The target is a NUDIX domain-containing protein from Candidatus Saccharibacteria, or possibly one domain of it. The site comprises strand residues running from R63 to F75, together with nearby helices and loops.

Target sequence: MIAGNIIHKKSAGGIVYSSGKFLTLHVTKYGEVVFPKGTIELGETPEQAAVREIAEETGYRVRIKVPLGKVSYEFDEDDGNRYRKTVHYYLFGLIDENEQPKPNREDHENDEGIENLWLSFDDAVTRLTHNESKEKLQKAAGLLNDD

The starting binder, a 69-residue minibinder: QDLYEGFTEEDKALLERQRRYLLRLLRERRGGRRRRVDEGRRGRYVIVVEEEDEEEIEAMLEVYEEVLA

This is the structural model for those sequences.
Amino acid sequence: MIAGNIIHKKSAGGIVYSSGKFLTLHVTKYGEVVFPKGTIELGETPEQAAVREIAEETGYRVRIKVPLGKVSYEFDEDDGNRYRKTVHYYLFGLIDENEQPKPNREDHENDEGIENLWLSFDDAVTRLTHNESKEKLQKAAGLLNDD
Amino acid sequence: QDLYEGFTEEDKALLERQRRYLLRLLRERRGGRRRRVDEGRRGRYVIVVEEEDEEEIEAMLEVYEEVLA
């Protein structure tokens, strides 16, 4: 038993809302729909990393509206280590709703067939792959619709 | 870089609403972690969903006060 050897990784990302729709990523290789997120780099705050990652993955420049909390995942990898990955979530708006996105995706992201997918709330609730993503979506939608 | 640049009146109202929510969480000393086990492509994994902790909430409130000032 290899107890207590947990490798911690931190990521940030979240939900971009514009004009009644929510930005997701369709990962066509796996048939998954997810929110953009990525690794927090040395010297970055979670907020800075989230804004940078959204620009890189989706091509949109965004501003933070509110925090949406965190989600942690624990899993084992083939290297014999147990990982704990924590994702900081934020709600974002677009800096310029008319700007054409220019994503700067990594090679593995291009191989996975990642594409932007703007979804209504109902479509996003249905299509998001992971329940924790649906929970964050519902939190965001609740804040946006609060009378 | 100003992470809040381009702020609209609608965004301001959203932030004030969230600010009131966060203040209520601090006053009531509420926060939560929900733990469950899910299945994914890599097998079983543990998911913990958590609200913002007090330190994060206070840091965000400080930023919001500056932005809203």
């Amino acid at each position: 038993m290899i107890a207590g050897n947990i490798i911690h990784k931190k990521s940030a990302g979240g939900i971009v809302y514009s004009s009644g729709k929510f930005l997701t990523l369709h990962v066509t290789k796996y048939g998954e729909v997810v929110f953009p997120k990525g690794t927090i780099e040395l010297g970055e705050t979670p907020e800075q990393a989230a804004v940078r990652e959204i620009a890189e993955e989706t091509g949109y420049r965004v501003r933070i509206k509110v925090p949406l909390g965190k989600v942690s995942y624990e899993f084992d990898e083939d290297d014999g280590n147990r990982y704990r990955k924590t994702v900081h979530y934020y709600l974002f708006g677009l800096i310029d709703e008319n700007e054409q996105p220019k994503p700067n995706r990594e090679d593995h992201e291009n191989d996975e067939g990642i594409e932007n997918l703007w979804l209504s709330f109902d479509d996003a609730v249905t299509r998001l792959t992971h329940n924790e993503s649906k929970e964050k979506l519902q939190k965001a939608a609740g804040l946006l619709n609060d009378d | 870089q100003d992470l809040y640049e381009g702020f609209t009146e609608e965004d301001k109202a959203l932030l004030e609403r969230q600010r009131r929510y966060l203040l209520r969480l601090l006053r009531e000393r509420r926060g939560g972690r929900r733990r469950r086990v899910d299945e994914g492509r890599r097998g079983r994994y543990v998911i913990v969903v958590e609200e913002e902790d007090e330190e994060e909430i206070e840091a965000m409130l400080e930023v919001y006060e500056e932005v809203l000032a």

All structures here, and all verdicts on whether a change helps or harms binding, are computed rather than measured. Each mutant is compared with the parent, the best design so far, and changes are always in the binder. The first parent has no reliable pose, so its contacts are unknown.

## Positions 46 and 50

What follows from changing V to A at position 46 and E to P at position 50, both in the binder's second strand?

By the model, the mutant is less likely to bind, and it is discarded. Its pose remains uncertain. Both alanine and proline suit strands poorly, so either could be responsible.

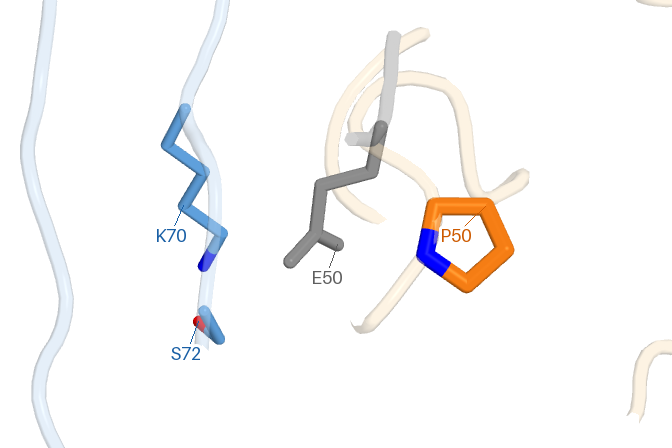
E to P at position 50 near target K70 and S72, with the old side chain gray, the new one orange and target residues blue. Dashes in these pictures mark polar contacts in a single prediction; the description keeps to bonds found in a majority of the models.

## Position 56

How does the second helix take E to M at position 56?

Binding becomes less likely in the model, so the parent stays. Neither design has a dependable pose, leaving no contacts to explain the drop.

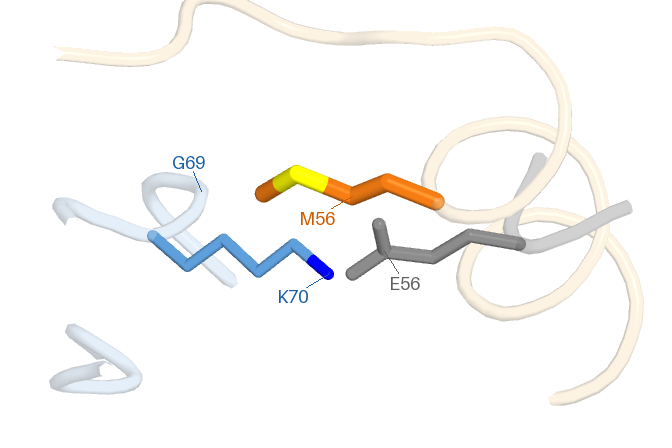
E to M at position 56 near target G69 and K70, with the old binder laid onto the new pose.

## Position 42

Does a charge reversal in the first strand, R to D at position 42, matter?

The predicted likelihood of binding is about the same, and the parent is retained. The aspartate makes no lasting contact with the target, which may be why.

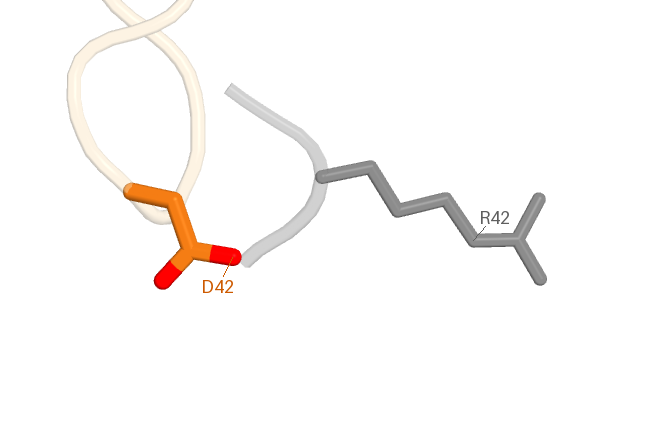
R to D at position 42, with the old binder laid onto the new pose and no target residue close enough to draw.

## Position 51

What does shortening a loop side chain, E to D at position 51, do?

The model finds this mutant more likely to bind, and it becomes the parent. It now has a defined pose, with D51 forming a salt bridge to target K139. The shorter, less flexible side chain may hold its charge better against that lysine.

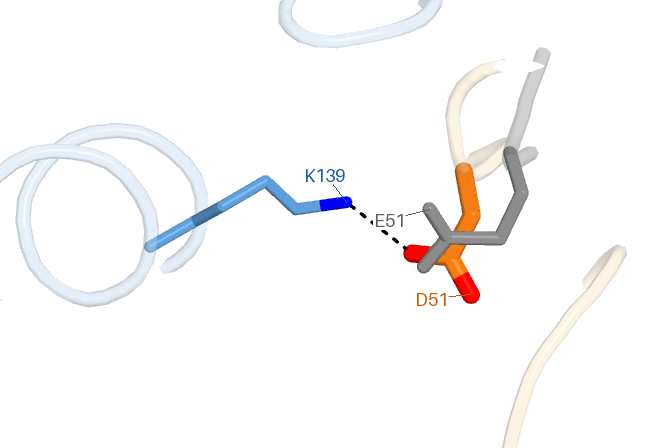
E to D at position 51 beside target K139.

## Positions 42 and 56

Binder R42 pairs with target E77 but lies near the like-charged K85, while binder E56 rests on P67 near the like-charged E47. What of R to K at position 42 with E to Y at position 56?

This pair is far less likely to bind, by the model, and is dropped. The pose becomes uncertain. Tyrosine may crowd P67, or lysine may pair less well, but the effects cannot be separated.

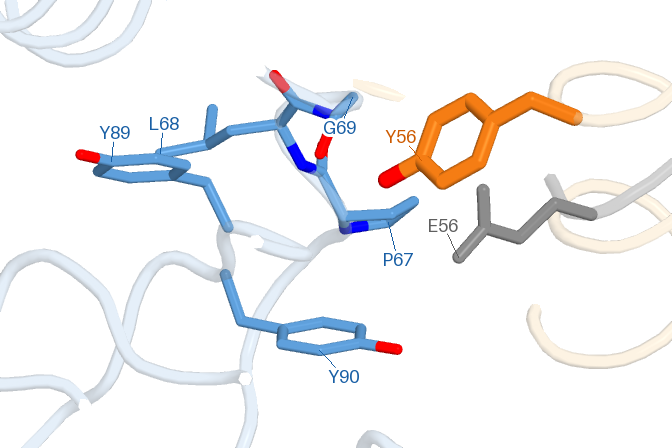
E to Y at position 56 near target P67, L68 and G69, with the mutant laid onto the parent's pose.

## Position 48

Binder V48 hydrogen-bonds to target S72, backbone to backbone. What happens with V to E at position 48?

The computed chance of binding falls, and the parent stands. No reliable pose remains. Glutamate favors strands less than valine does, so the pairing may loosen even though it uses only backbone atoms.

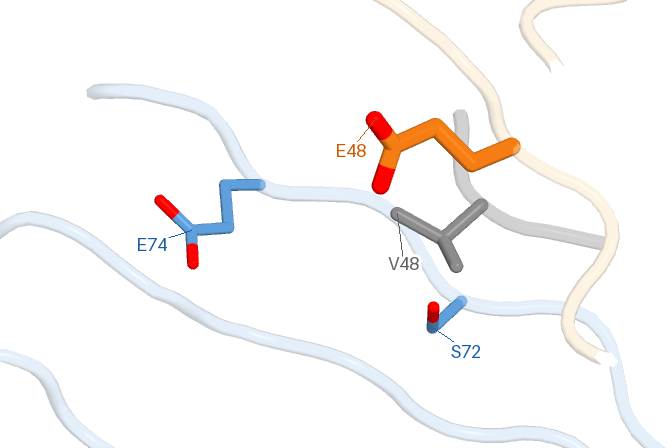
V to E at position 48 near target S72 and E74.

## Position 52

Binder E52 lies against target P67 and K139, forming a salt bridge with the lysine. How does E to D at position 52 fare?

It is less likely to bind in the model and is not kept. The pose is now doubtful. Aspartate preserves the charge but perhaps offers too little reach and surface to cover P67.

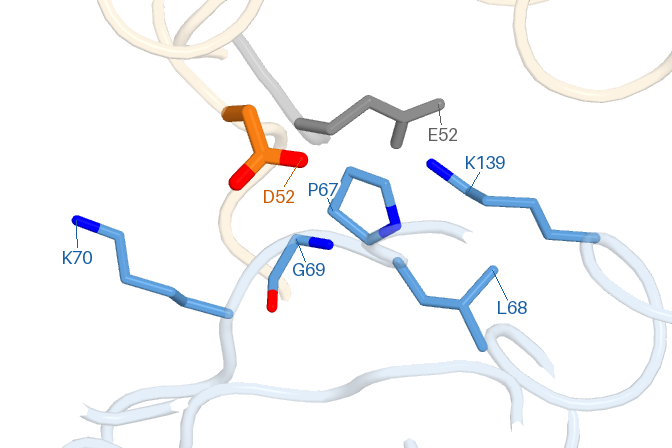
E to D at position 52 near target P67 and K139, with the mutant laid onto the parent's pose.

## Positions 3 and 7

Binder L3 sits against target E47, Q48 and V51, and binder F7 grazes R63 and I64. What comes of L to Y at position 3 with F to L at position 7?

The model rates binding much less likely, so neither change stays. The binder has no settled placement. Added bulk at 3 or the lost ring at 7 could be the cause.

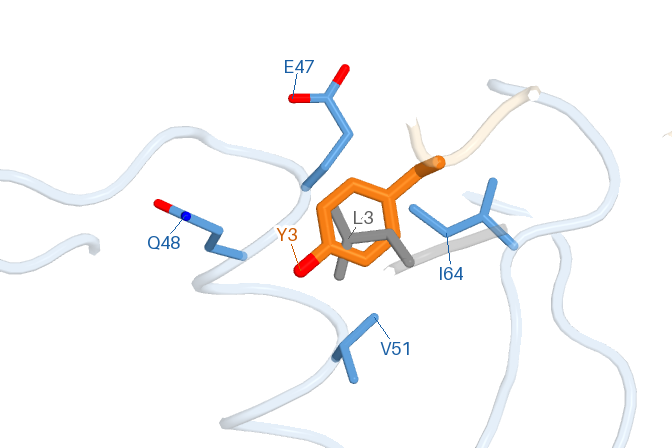
L to Y at position 3 near target E47, Q48 and V51.

## Positions 42 and 51

Binder R42 and D51 form salt bridges with target E77 and K139, respectively. What about R to Y at position 42 with D to E at position 51?

Predicted binding is less likely, and the parent remains. The pose is unresolved. Undoing the earlier gain at 51 may be explanation enough, although tyrosine also removes a charge.

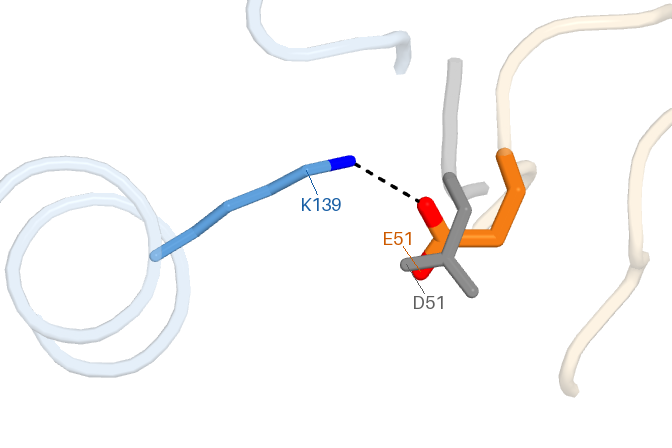
D to E at position 51 near target K139.

## Positions 18 and 50

Binder Q18 touches target V66, P67 and L143 and hydrogen-bonds to the P67 backbone. Binder E50 pairs with K70 through both backbone and charge, and its backbone also bonds to K136. What follows Q to L at position 18 with E to P at position 50?

By the model, this mutant is far less likely to bind. It is rejected and has no trustworthy pose. Proline lacks the backbone NH used in strand pairing and leucine lacks glutamine's polar tip, so both may contribute.

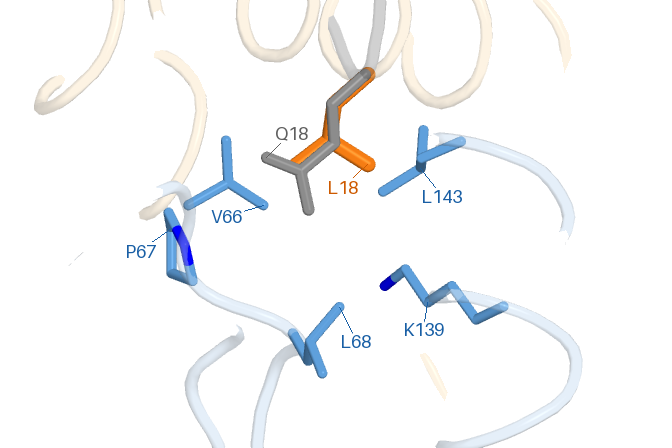
Q to L at position 18 near target V66, P67 and L143.

## Positions 4 and 14

Binder Y4 brushes target E47 and I64, while binder L14 nestles against K65, V66, L143 and L144. How do Y to A at position 4 and L to D at position 14 turn out?

Together they make binding less likely in the model, and both are discarded. The pose becomes unclear. A charge against hydrophobic residues is plausibly costly, though the lost tyrosine may also count.

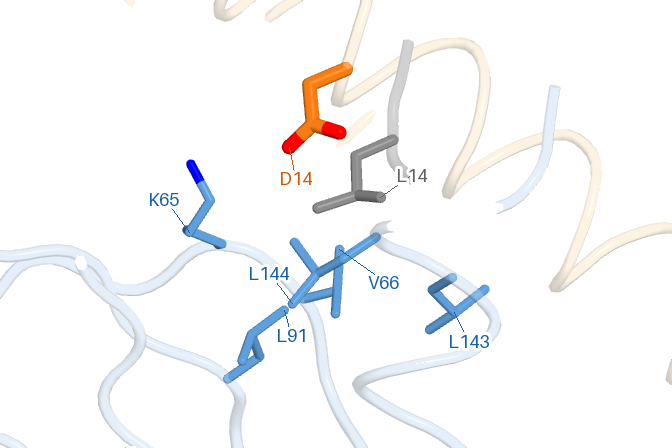
L to D at position 14 near target V66, L143 and L144, with the mutant laid onto the parent's pose.

## Position 4

Binder Y4 only skims target E47 and I64. What does Y to H at position 4 do alone?

The mutant is computed to be less likely to bind, so tyrosine stays. No firm pose survives, a result that such light contacts do not explain.

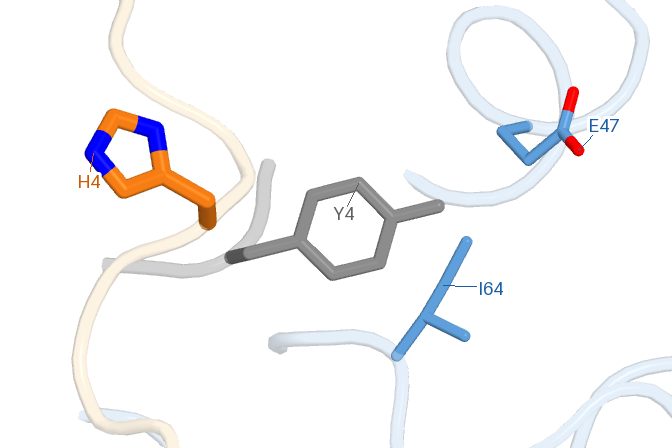
Y to H at position 4 near target E47 and I64.

## Positions 47 and 48

Binder I47 leans on target Y73 and E132, and binder V48 pairs with the S72 backbone. What results from I to H at position 47 with V to T at position 48?

The modelled likelihood of binding drops sharply, and the parent is kept. The placement is uncertain. Making both residues more polar may weaken packing along the strand.

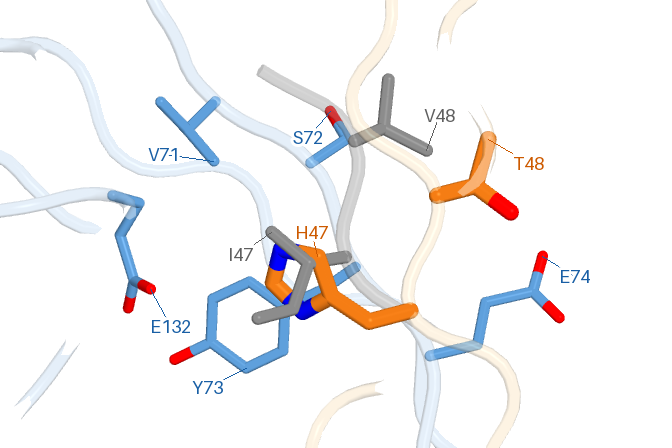
I to H at position 47 and V to T at position 48 near target S72, Y73 and E132.

## Position 52

Binder E52 touches target P67 and forms a salt bridge with K139. What is the effect of E to F at position 52?

This mutant is more likely to bind, by the model, and takes over as parent. The ring lies across target P67, L68 and G69, suggesting that covering this patch is worth more than the salt bridge. Elsewhere, binder E5 and F7 engage R63, D11 shifts from R63 to K65, and L3 leaves Q48 and V51.

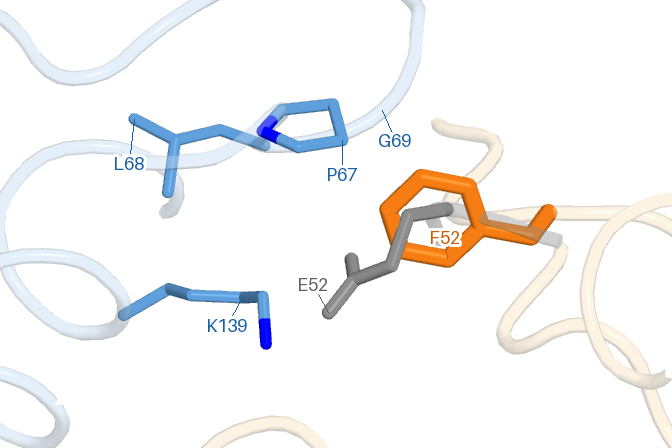
E to F at position 52 beside target P67, L68, G69 and K139.

## Position 46

Binder V46 hydrogen-bonds to target E74 through their backbones. How does V to F at position 46 compare?

The model judges it less likely to bind, and valine stays. The ring adds packing on E74 and the backbone bond persists, but binder E5, F7 and D11 lose their recently gained contacts, with D11 returning to R63. The bulk may shift the whole binder.

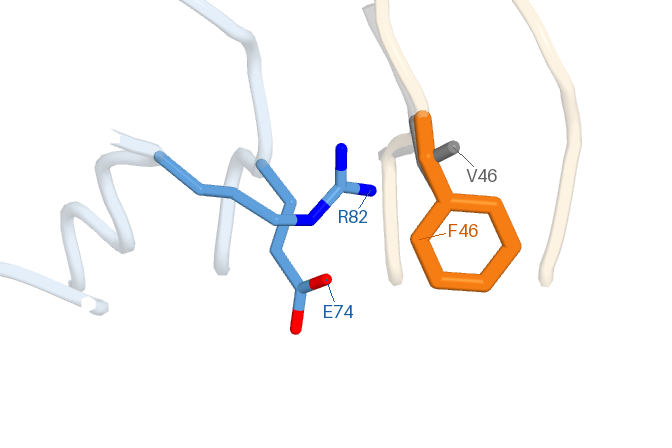
V to F at position 46 near target E74 and R82.

## Positions 1 and 18

Binder Q1 has no persistent contact. Binder Q18 touches target L143 and hydrogen-bonds to K139 and the P67 backbone. What about Q to S at position 1 with Q to H at position 18?

Binding is predicted to be more likely, and both changes carry forward. S1 stays free, while H18 trades the hydrogen bonds for packing on V66, P67 and L143. Binder V49 gains contact with E132 and E135, and R41 leaves Y30 and E32. The ring may fit well here, but neither change is tested alone.

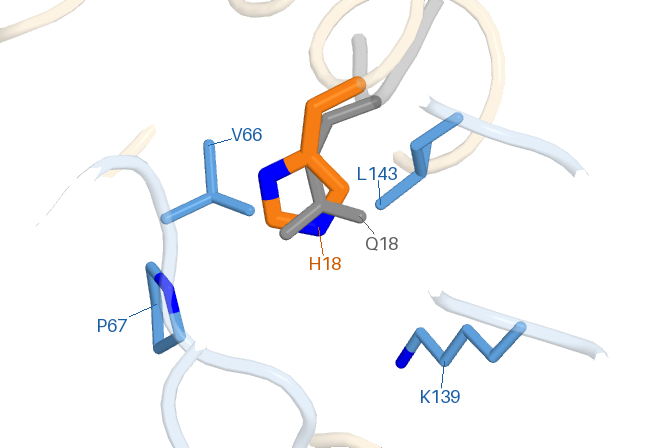
Q to H at position 18 beside target V66, P67, K139 and L143.

## Positions 52 and 60

Binder F52 covers target P67, L68 and G69, and binder M60 also meets P67. What happens with F to R at position 52 and M to L at position 60?

The mutant is much less likely to bind in the model and is set aside. It has no dependable pose. Arginine near K139 may be repelled, and either change could disturb packing around P67.

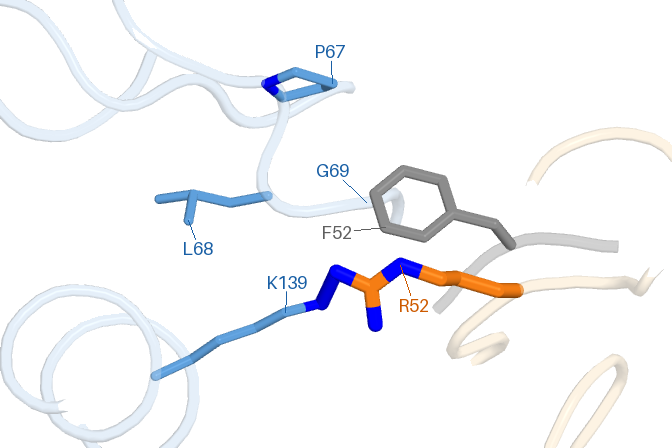
F to R at position 52 near target P67, L68, G69 and K139.

## Positions 36 and 41

Neither binder R36 nor R41 holds a steady contact. What do R to P at position 36 and R to V at position 41 bring?

By the model, the mutant is more likely to bind, and it becomes the parent. Neither new residue stays in touch with the target, but binder R42 now meets H130 and forms a salt bridge with E132, while D38 approaches the like-charged E135. Proline may stiffen the loop and valine steady the strand, helping indirectly.

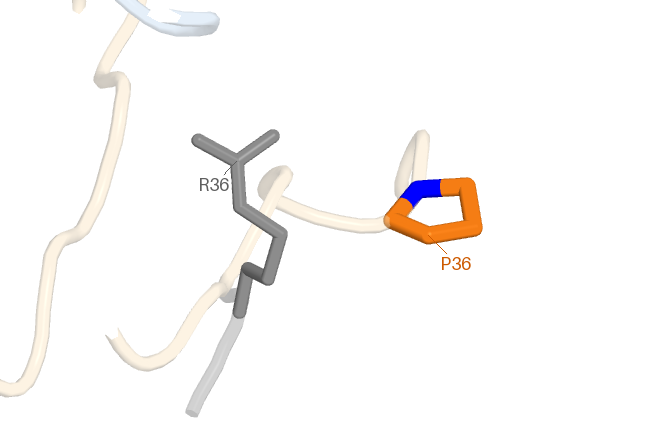
R to P at position 36, with the old binder laid onto the new pose and no target residue close enough to draw.

## What the target asks of a binder

This last parent is the best overall, carrying S1, H18, P36, V41, D51 and F52. The model finds it far more likely to bind than the start and is confident of its interface.

Final sequence: SDLYEGFTEEDKALLERHRRYLLRLLRERRGGRRRPVDEGVRGRYVIVVEDFDEEEIEAMLEVYEEVLA

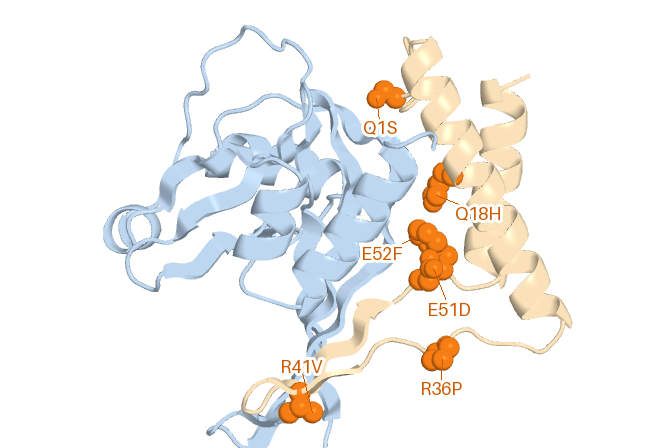
The final complex, with the target pale blue, the binder pale orange and side chains that differ from the start as orange spheres.

The predictions favor a binder strand whose positions 46, 48 and 50 pair with the backbone of target E74, S72 and K70. Valine suits 46 and 48, isoleucine at 47 packs on Y73, and glutamate sits at 50.

They also favor packing around target P67 and L143, supplied by phenylalanine at 52, leucine at 14, histidine at 18 and methionine at 60. Aspartate at 51 is preferred for reaching K139. Further salt bridges join binder D11 to K65, R42 to E132 and E56 to K70.

The modelled losses warn against glutamate at 48, a bulky ring at 46, aspartate at 52 and histidine in place of Y4. Proline at 50, polar residues at 14 or 47, and arginine at 52 also look unfavorable, although each appears only alongside another change.